# Side-chain changes in a minibinder against a manganese transport regulator

The target was the manganese transport regulator from Bacillota, possibly a single domain of it.

Target sequence: MKFRRTTEDYLKTIYLLSQKTEVHGTYIAEALRVSKPTVSISLKALEQEGYLMRDENRAFCLTEAGLKIAKATYERHQTFQTLL

Starting design, a 63-residue minibinder: HSARERRIRMLEAMLPANRFALSQAKRALRQSSSEFERRILKQIIFYNEAMIDYALDELEEAQ

The two are predicted to dock like this:
Amino acid sequence: MKFRRTTEDYLKTIYLLSQKTEVHGTYIAEALRVSKPTVSISLKALEQEGYLMRDENRAFCLTEAGLKIAKATYERHQTFQTLL
Amino acid sequence: HSARERRIRMLEAMLPANRFALSQAKRALRQSSSEFERRILKQIIFYNEAMIDYALDELEEAQ
């Protein structure tokens, strides 16, 4: 059974990075503390599932479906951080 | 020769190997009627496509 929180972590991370920079695998690997080859495997899976795509510079962009998940994940995490 | 140059040469050698494995797996997939064999071939294709992307990304960053 796939662990959907791992997919959500990738998509949220890509969403947050995209607000500051072009998103490349190196930045994702650093943010998630995962090896670059492992990131490449995970990102290929996200592309094939329709959540992610590359632009002409090989940078990553979220699809409409990926963005929906990323925003929902981000909002849930923000809610937990503000419950004090 | 620098560590950067050795890494570039390694990545450049890796690409033809992954591209060859990818081509052979795609050819075998076109000829296969076994569902088990087709699933394995699709995994081989997926893995090699991911490693080609990795190598291309690393080469771009090294240059």

All structures and effects described here were computed with a structural model and remain unverified by experiment.

The starting design rested on the target through its second helix. Binder Phe46, Ala50 and Met51 gathered around Ile41 on a target helix, while binder Tyr54 lay against target Lys36 and Pro37, and binder Leu56 against target Arg58. The rest was mostly charge pairing: binder Asp53 formed salt bridges with target Lys44 and Arg58, binder Asp57 with target Arg54 and Arg58, and binder Glu58 and Glu61 with target Lys36.

Each variant was built on and compared with the baseline, meaning the best design up to that point.

1. Carrying leucine in place of Phe46, the design was predicted to be a stronger binder. Phenylalanine had touched target Ile41, Lys44, Ala45 and Gln48, whereas leucine kept only Lys44 and Ala45. However, binder Tyr47 now reached target Ile41, and binder Ala50 reached target Ser40. The smaller side chain may have let the helix settle more snugly. This variant became the baseline.

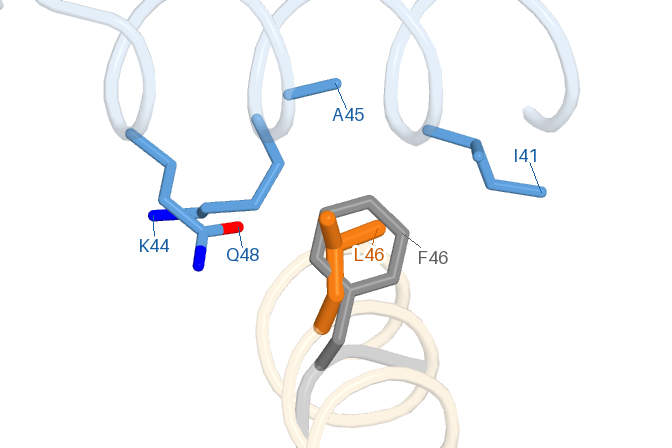
Leucine (orange) in place of Phe46 (gray), with target Ile41, Lys44, Ala45 and Gln48 in blue. Each close-up shows one of several predicted models, with close polar atoms joined by dashes; a bond that most other predictions lack is treated as absent in the text.

2. Incorporating phenylalanine in place of Met51 sharply reduced the computed affinity. In the baseline, methionine lay against target Pro37 and Ile41, but the ring found no lasting contact, probably because it could not bend to fit. A new contact between binder Asp53 and target Arg54 did not compensate, and Met51 stayed.

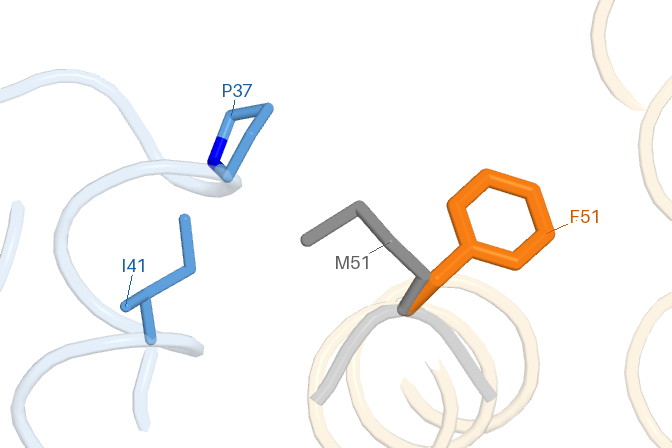
Phenylalanine in place of Met51, with target Pro37 and Ile41.

3. For this binder, leucine in place of Ala50 greatly hindered modelled binding. Alanine's methyl group had nestled among target Ser40, Ile41 and Lys44. With leucine, the binder could no longer be placed reliably, which suggested that the site had little spare room. Ala50 was retained.

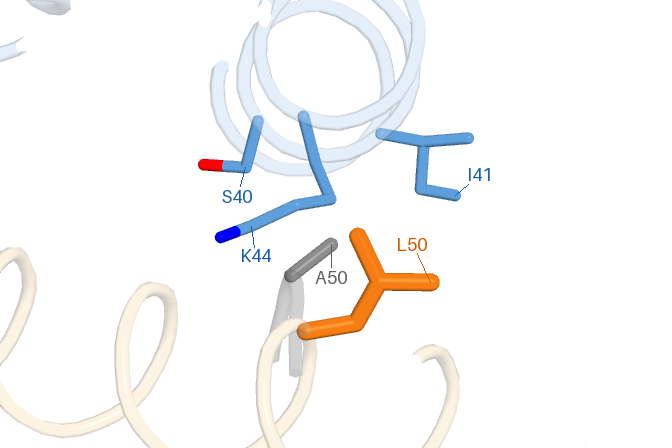
Leucine in place of Ala50, with target Ser40, Ile41 and Lys44.

4. Adding glutamine in place of Ala50, histidine in place of Tyr54 and isoleucine in place of Glu58 was expected to make binding far weaker. No dependable complex emerged. Glutamine may have crowded alanine's site, histidine offered less surface to target Lys36 and Pro37, and isoleucine could not form a salt bridge with that lysine. These effects could not be separated, and all three changes were discarded.

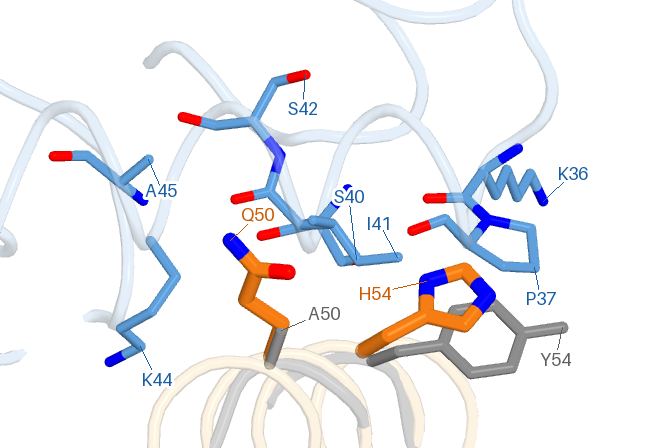
Glutamine in place of Ala50 and histidine in place of Tyr54, laid onto the baseline pose, with target Lys36, Pro37, Ser40, Ile41 and Lys44.

5. The variant with serine in place of Ala50 and alanine in place of Met51 was dropped, as it was predicted to bind far worse. Its position on the target was uncertain. Serine would bring a hydroxyl beside the nonpolar target Ile41, and alanine lacked methionine's reach toward target Pro37. Either could have been responsible.

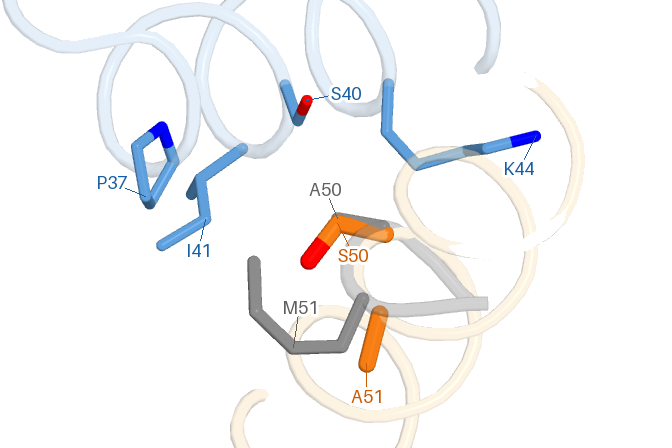
Serine in place of Ala50 and alanine in place of Met51, with target Pro37, Ser40, Ile41 and Lys44.

6. With isoleucine in place of Met51, modelled binding appeared greatly diminished. Isoleucine held neither target Pro37 nor Ile41, binder Ala50 lost target Ser40, and binder Arg7 came near the similarly charged target Lys36. Since phenylalanine had also fared badly, the site seemed to need a flexible, unbranched chain as well as hydrophobicity. The baseline stood.

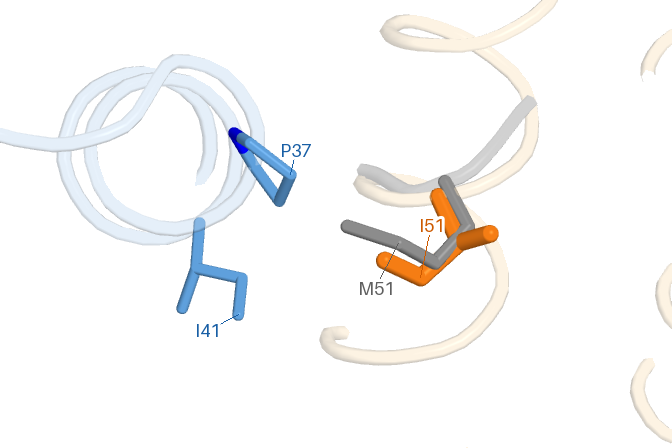
Isoleucine in place of Met51, with target Pro37 and Ile41.

7. Carrying proline in place of Ala3 and methionine in place of Glu60, the design was computed to be a stronger binder. Neither original residue had engaged the target consistently. Methionine now lay against target Arg58, whose long side chain offers nonpolar surface as well as charge, while proline, early in the first helix, remained off the interface. The new contact was a plausible cause, but neither change was tested alone. Both entered the baseline.

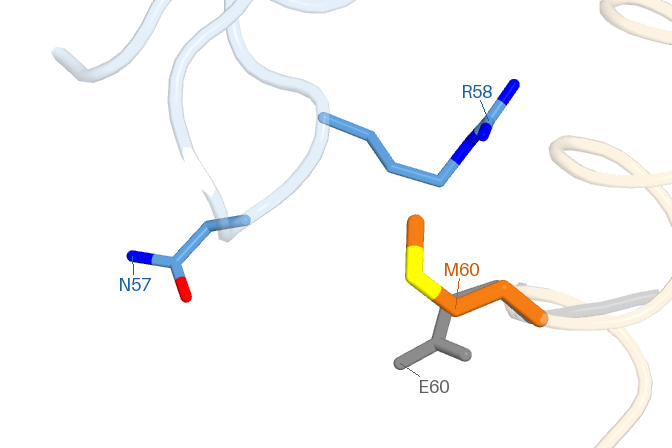
Methionine in place of Glu60, with target Asn57 and Arg58.

8. Incorporating glutamate in place of Asp53 cut the predicted affinity steeply. Aspartate had bridged target Lys44 and Arg58, despite lying near the acidic target Glu47. Glutamate kept the salt bridge and backbone hydrogen bond to Arg58 but traded Lys44 for target Arg54. The extra methylene apparently moved the charge away from a valuable pairing, and Asp53 stayed.

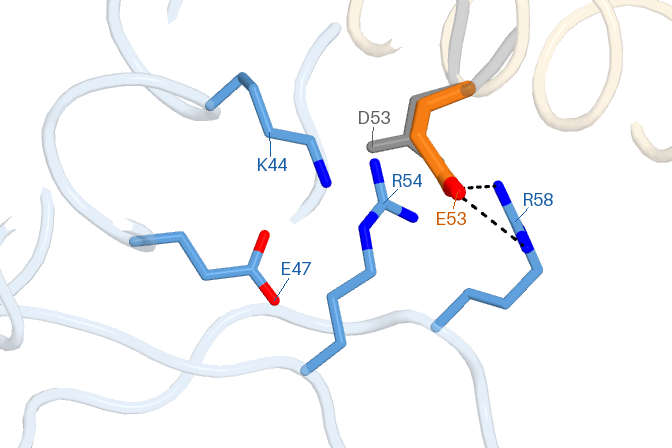
Glutamate in place of Asp53, with target Lys44, Glu47, Arg54 and Arg58.

9. For this binder, alanine in place of Arg9 was roughly neutral for predicted binding. Neither side chain at this first-helix position made persistent contact with the target, which fitted the result. The change was not carried forward.

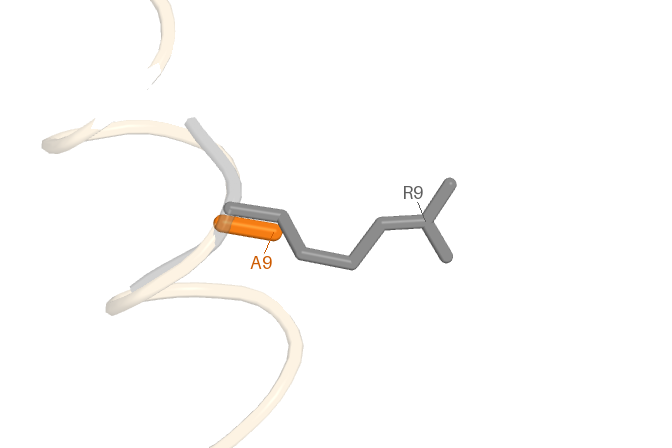
Alanine in place of Arg9, with no target residue near enough to draw.

10. Adding valine in place of Leu22, aspartate in place of Glu37 and threonine in place of Ile40 was expected to make binding tighter. Position 22 lay in the binder's first helix and the others in its second. None was in steady touch with the target before or after, so the contacts did not explain the gain. All three changes joined the baseline.

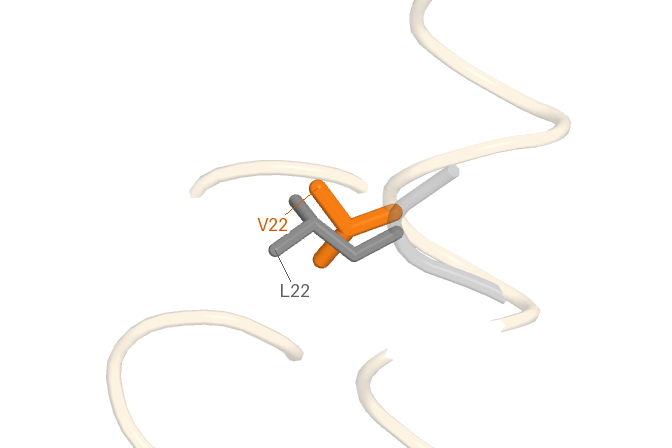
Valine in place of Leu22, with no target residue near enough to draw.

11. The variant with tyrosine in place of Leu46 was dropped, its computed binding being much worse. Tyrosine kept leucine's contacts with target Lys44 and Ala45, and also touched target Ile41 and hydrogen-bonded to its backbone. As with the original phenylalanine, the ring reached more of the target yet fared worse than leucine, perhaps because its bulk disturbed the seating of the helix.

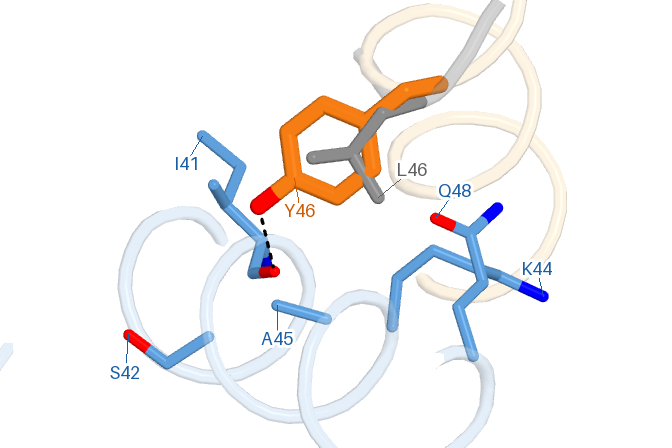
Tyrosine in place of Leu46, with target Ile41, Ser42, Lys44, Ala45 and Gln48.

12. With aspartate in place of Glu49, glutamate in place of Asp57 and lysine in place of Glu61, predicted binding appeared severely diminished. In the baseline, Glu49 touched target Lys44 and hydrogen-bonded to target Gln48, Asp57 paired with target Arg54 and Arg58, and Glu61 bonded to target Thr26 and Lys36. The variant had no trustworthy placement and was set aside. Repulsion between the new lysine and target Lys36 was one possible cause, and the altered lengths of the acids another.

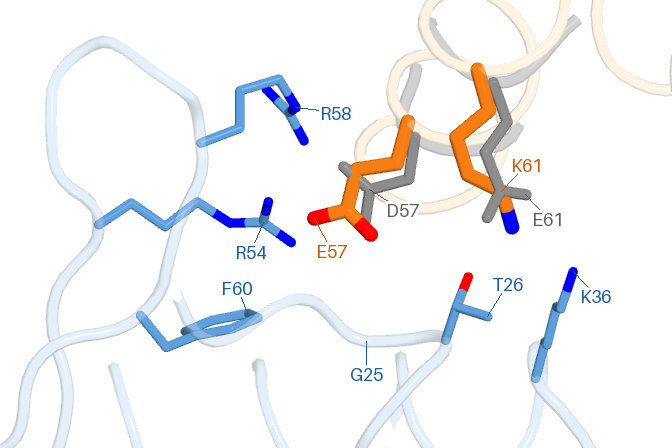
Glutamate in place of Asp57 and lysine in place of Glu61, laid onto the baseline pose, with target Thr26, Lys36, Arg54 and Arg58.

13. Carrying serine in place of Asp53, phenylalanine in place of Leu56 and asparagine in place of Glu61, the design was modelled as a far weaker binder. The changes removed acids that had paired with target Lys36, Lys44 and Arg58, and enlarged a side chain resting on that arginine. Lost charge pairing may have mattered, but no clear binding arrangement emerged to show it. None was kept.

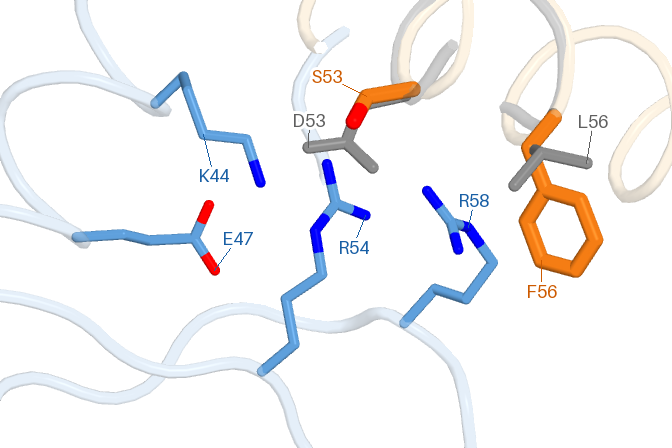
Serine in place of Asp53 and phenylalanine in place of Leu56, laid onto the baseline pose, with target Lys44, Glu47, Arg54 and Arg58.

14. Incorporating glutamate in place of Asp57 and tyrosine in place of Glu61 greatly reduced the expected affinity, and left the binder's position in doubt. The longer acid may have fitted target Arg54 and Arg58 poorly, while tyrosine had no charge to offer target Lys36. The baseline was unchanged.

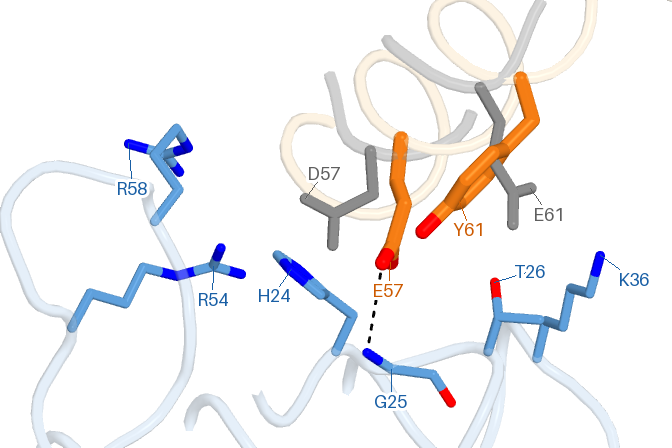
Glutamate in place of Asp57 and tyrosine in place of Glu61, with target His24, Thr26, Lys36, Arg54 and Arg58.

15. For this binder, leucine in place of Glu49, glycine in place of Asp53 and isoleucine in place of Glu61 badly hindered computed binding. No convincing complex formed. Three acids facing a largely basic surface were gone, and glycine may also have loosened the helix. The changes were rejected together.

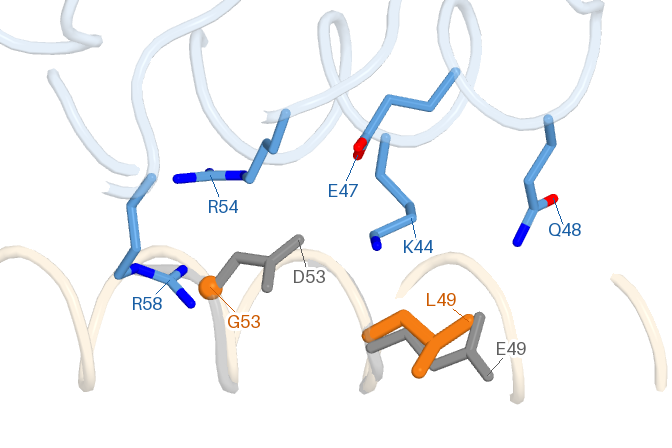
Glycine in place of Asp53 and leucine in place of Glu49, laid onto the baseline pose, with target Lys44, Glu47, Gln48, Arg54 and Arg58.

16. Adding glutamine in place of Leu46 and tyrosine in place of Glu61 was predicted to make binding much weaker. The variant lacked a well-defined placement and was dropped. Polar glutamine may have been a poor substitute for leucine against target Lys44 and Ala45, and tyrosine again ruled out a salt bridge from this position to target Lys36.

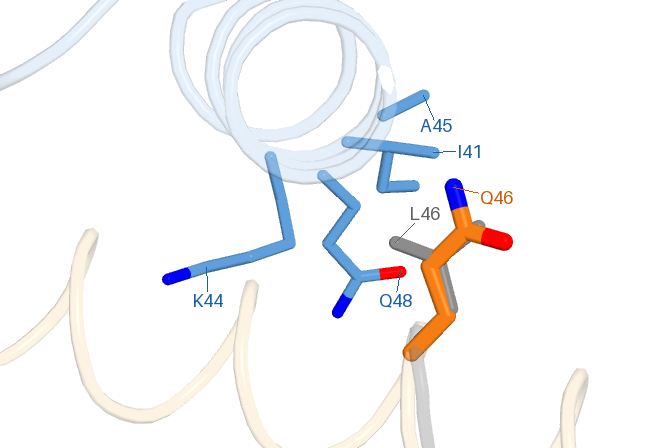
Glutamine in place of Leu46, laid onto the baseline pose, with target Ile41, Lys44, Ala45 and Gln48.

17. With arginine in place of Tyr54, modelled binding appeared strongly diminished, and no reliable arrangement was found. Tyrosine had covered target Lys36 and Pro37. Arginine probably lost the ring's fit against proline while bringing a positive charge toward the lysine. Tyr54 stayed.

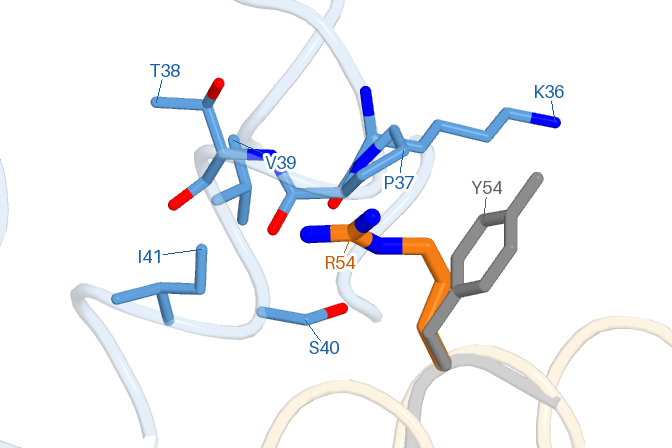
Arginine in place of Tyr54, laid onto the baseline pose, with target residues Lys36 through Ile41.

The best design was variant 10, predicted to bind far better than the start. It carried the new residues Pro3, Val22, Asp37, Thr40, Leu46 and Met60, although Met60's contact with target Arg58 was no longer a steady feature of its confidently modelled interface.

Final sequence: HSPRERRIRMLEAMLPANRFAVSQAKRALRQSSSEFDRRTLKQIILYNEAMIDYALDELMEAQ

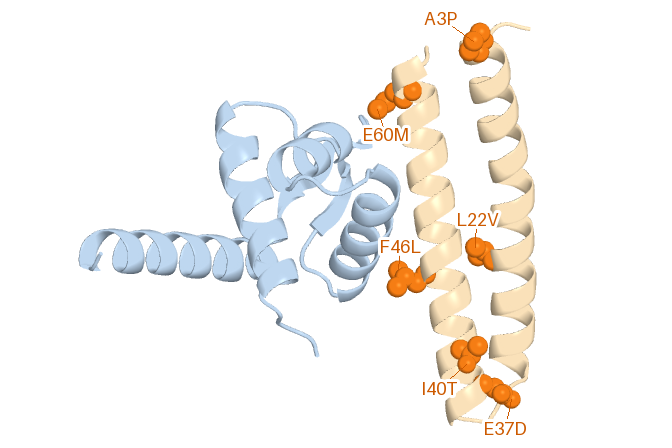
The final complex, with the target pale blue, the binder pale orange and the side chains that differ from the start as orange spheres.

Against this target, the predictions favored a helix with closely fitted nonpolar side chains along the target surface from Pro37 to Ala45. On the binder, that meant leucine at 46, a small alanine at 50, flexible methionine at 51 and tyrosine at 54, supported by Tyr47. They disfavored aromatic rings at 46, bulk at 50, a ring or branch at 51, and arginine at 54.

The predictions also favored keeping the binder's acids opposite target Lys36, Lys44, Arg54 and Arg58. The clearest case was binder Asp53, where even glutamate was costly. Binder Glu49, Asp57, Glu58 and Glu61, like the neighboring Leu56, were changed only in combinations, so their individual importance remained uncertain, but every variant that altered them was predicted to bind far worse.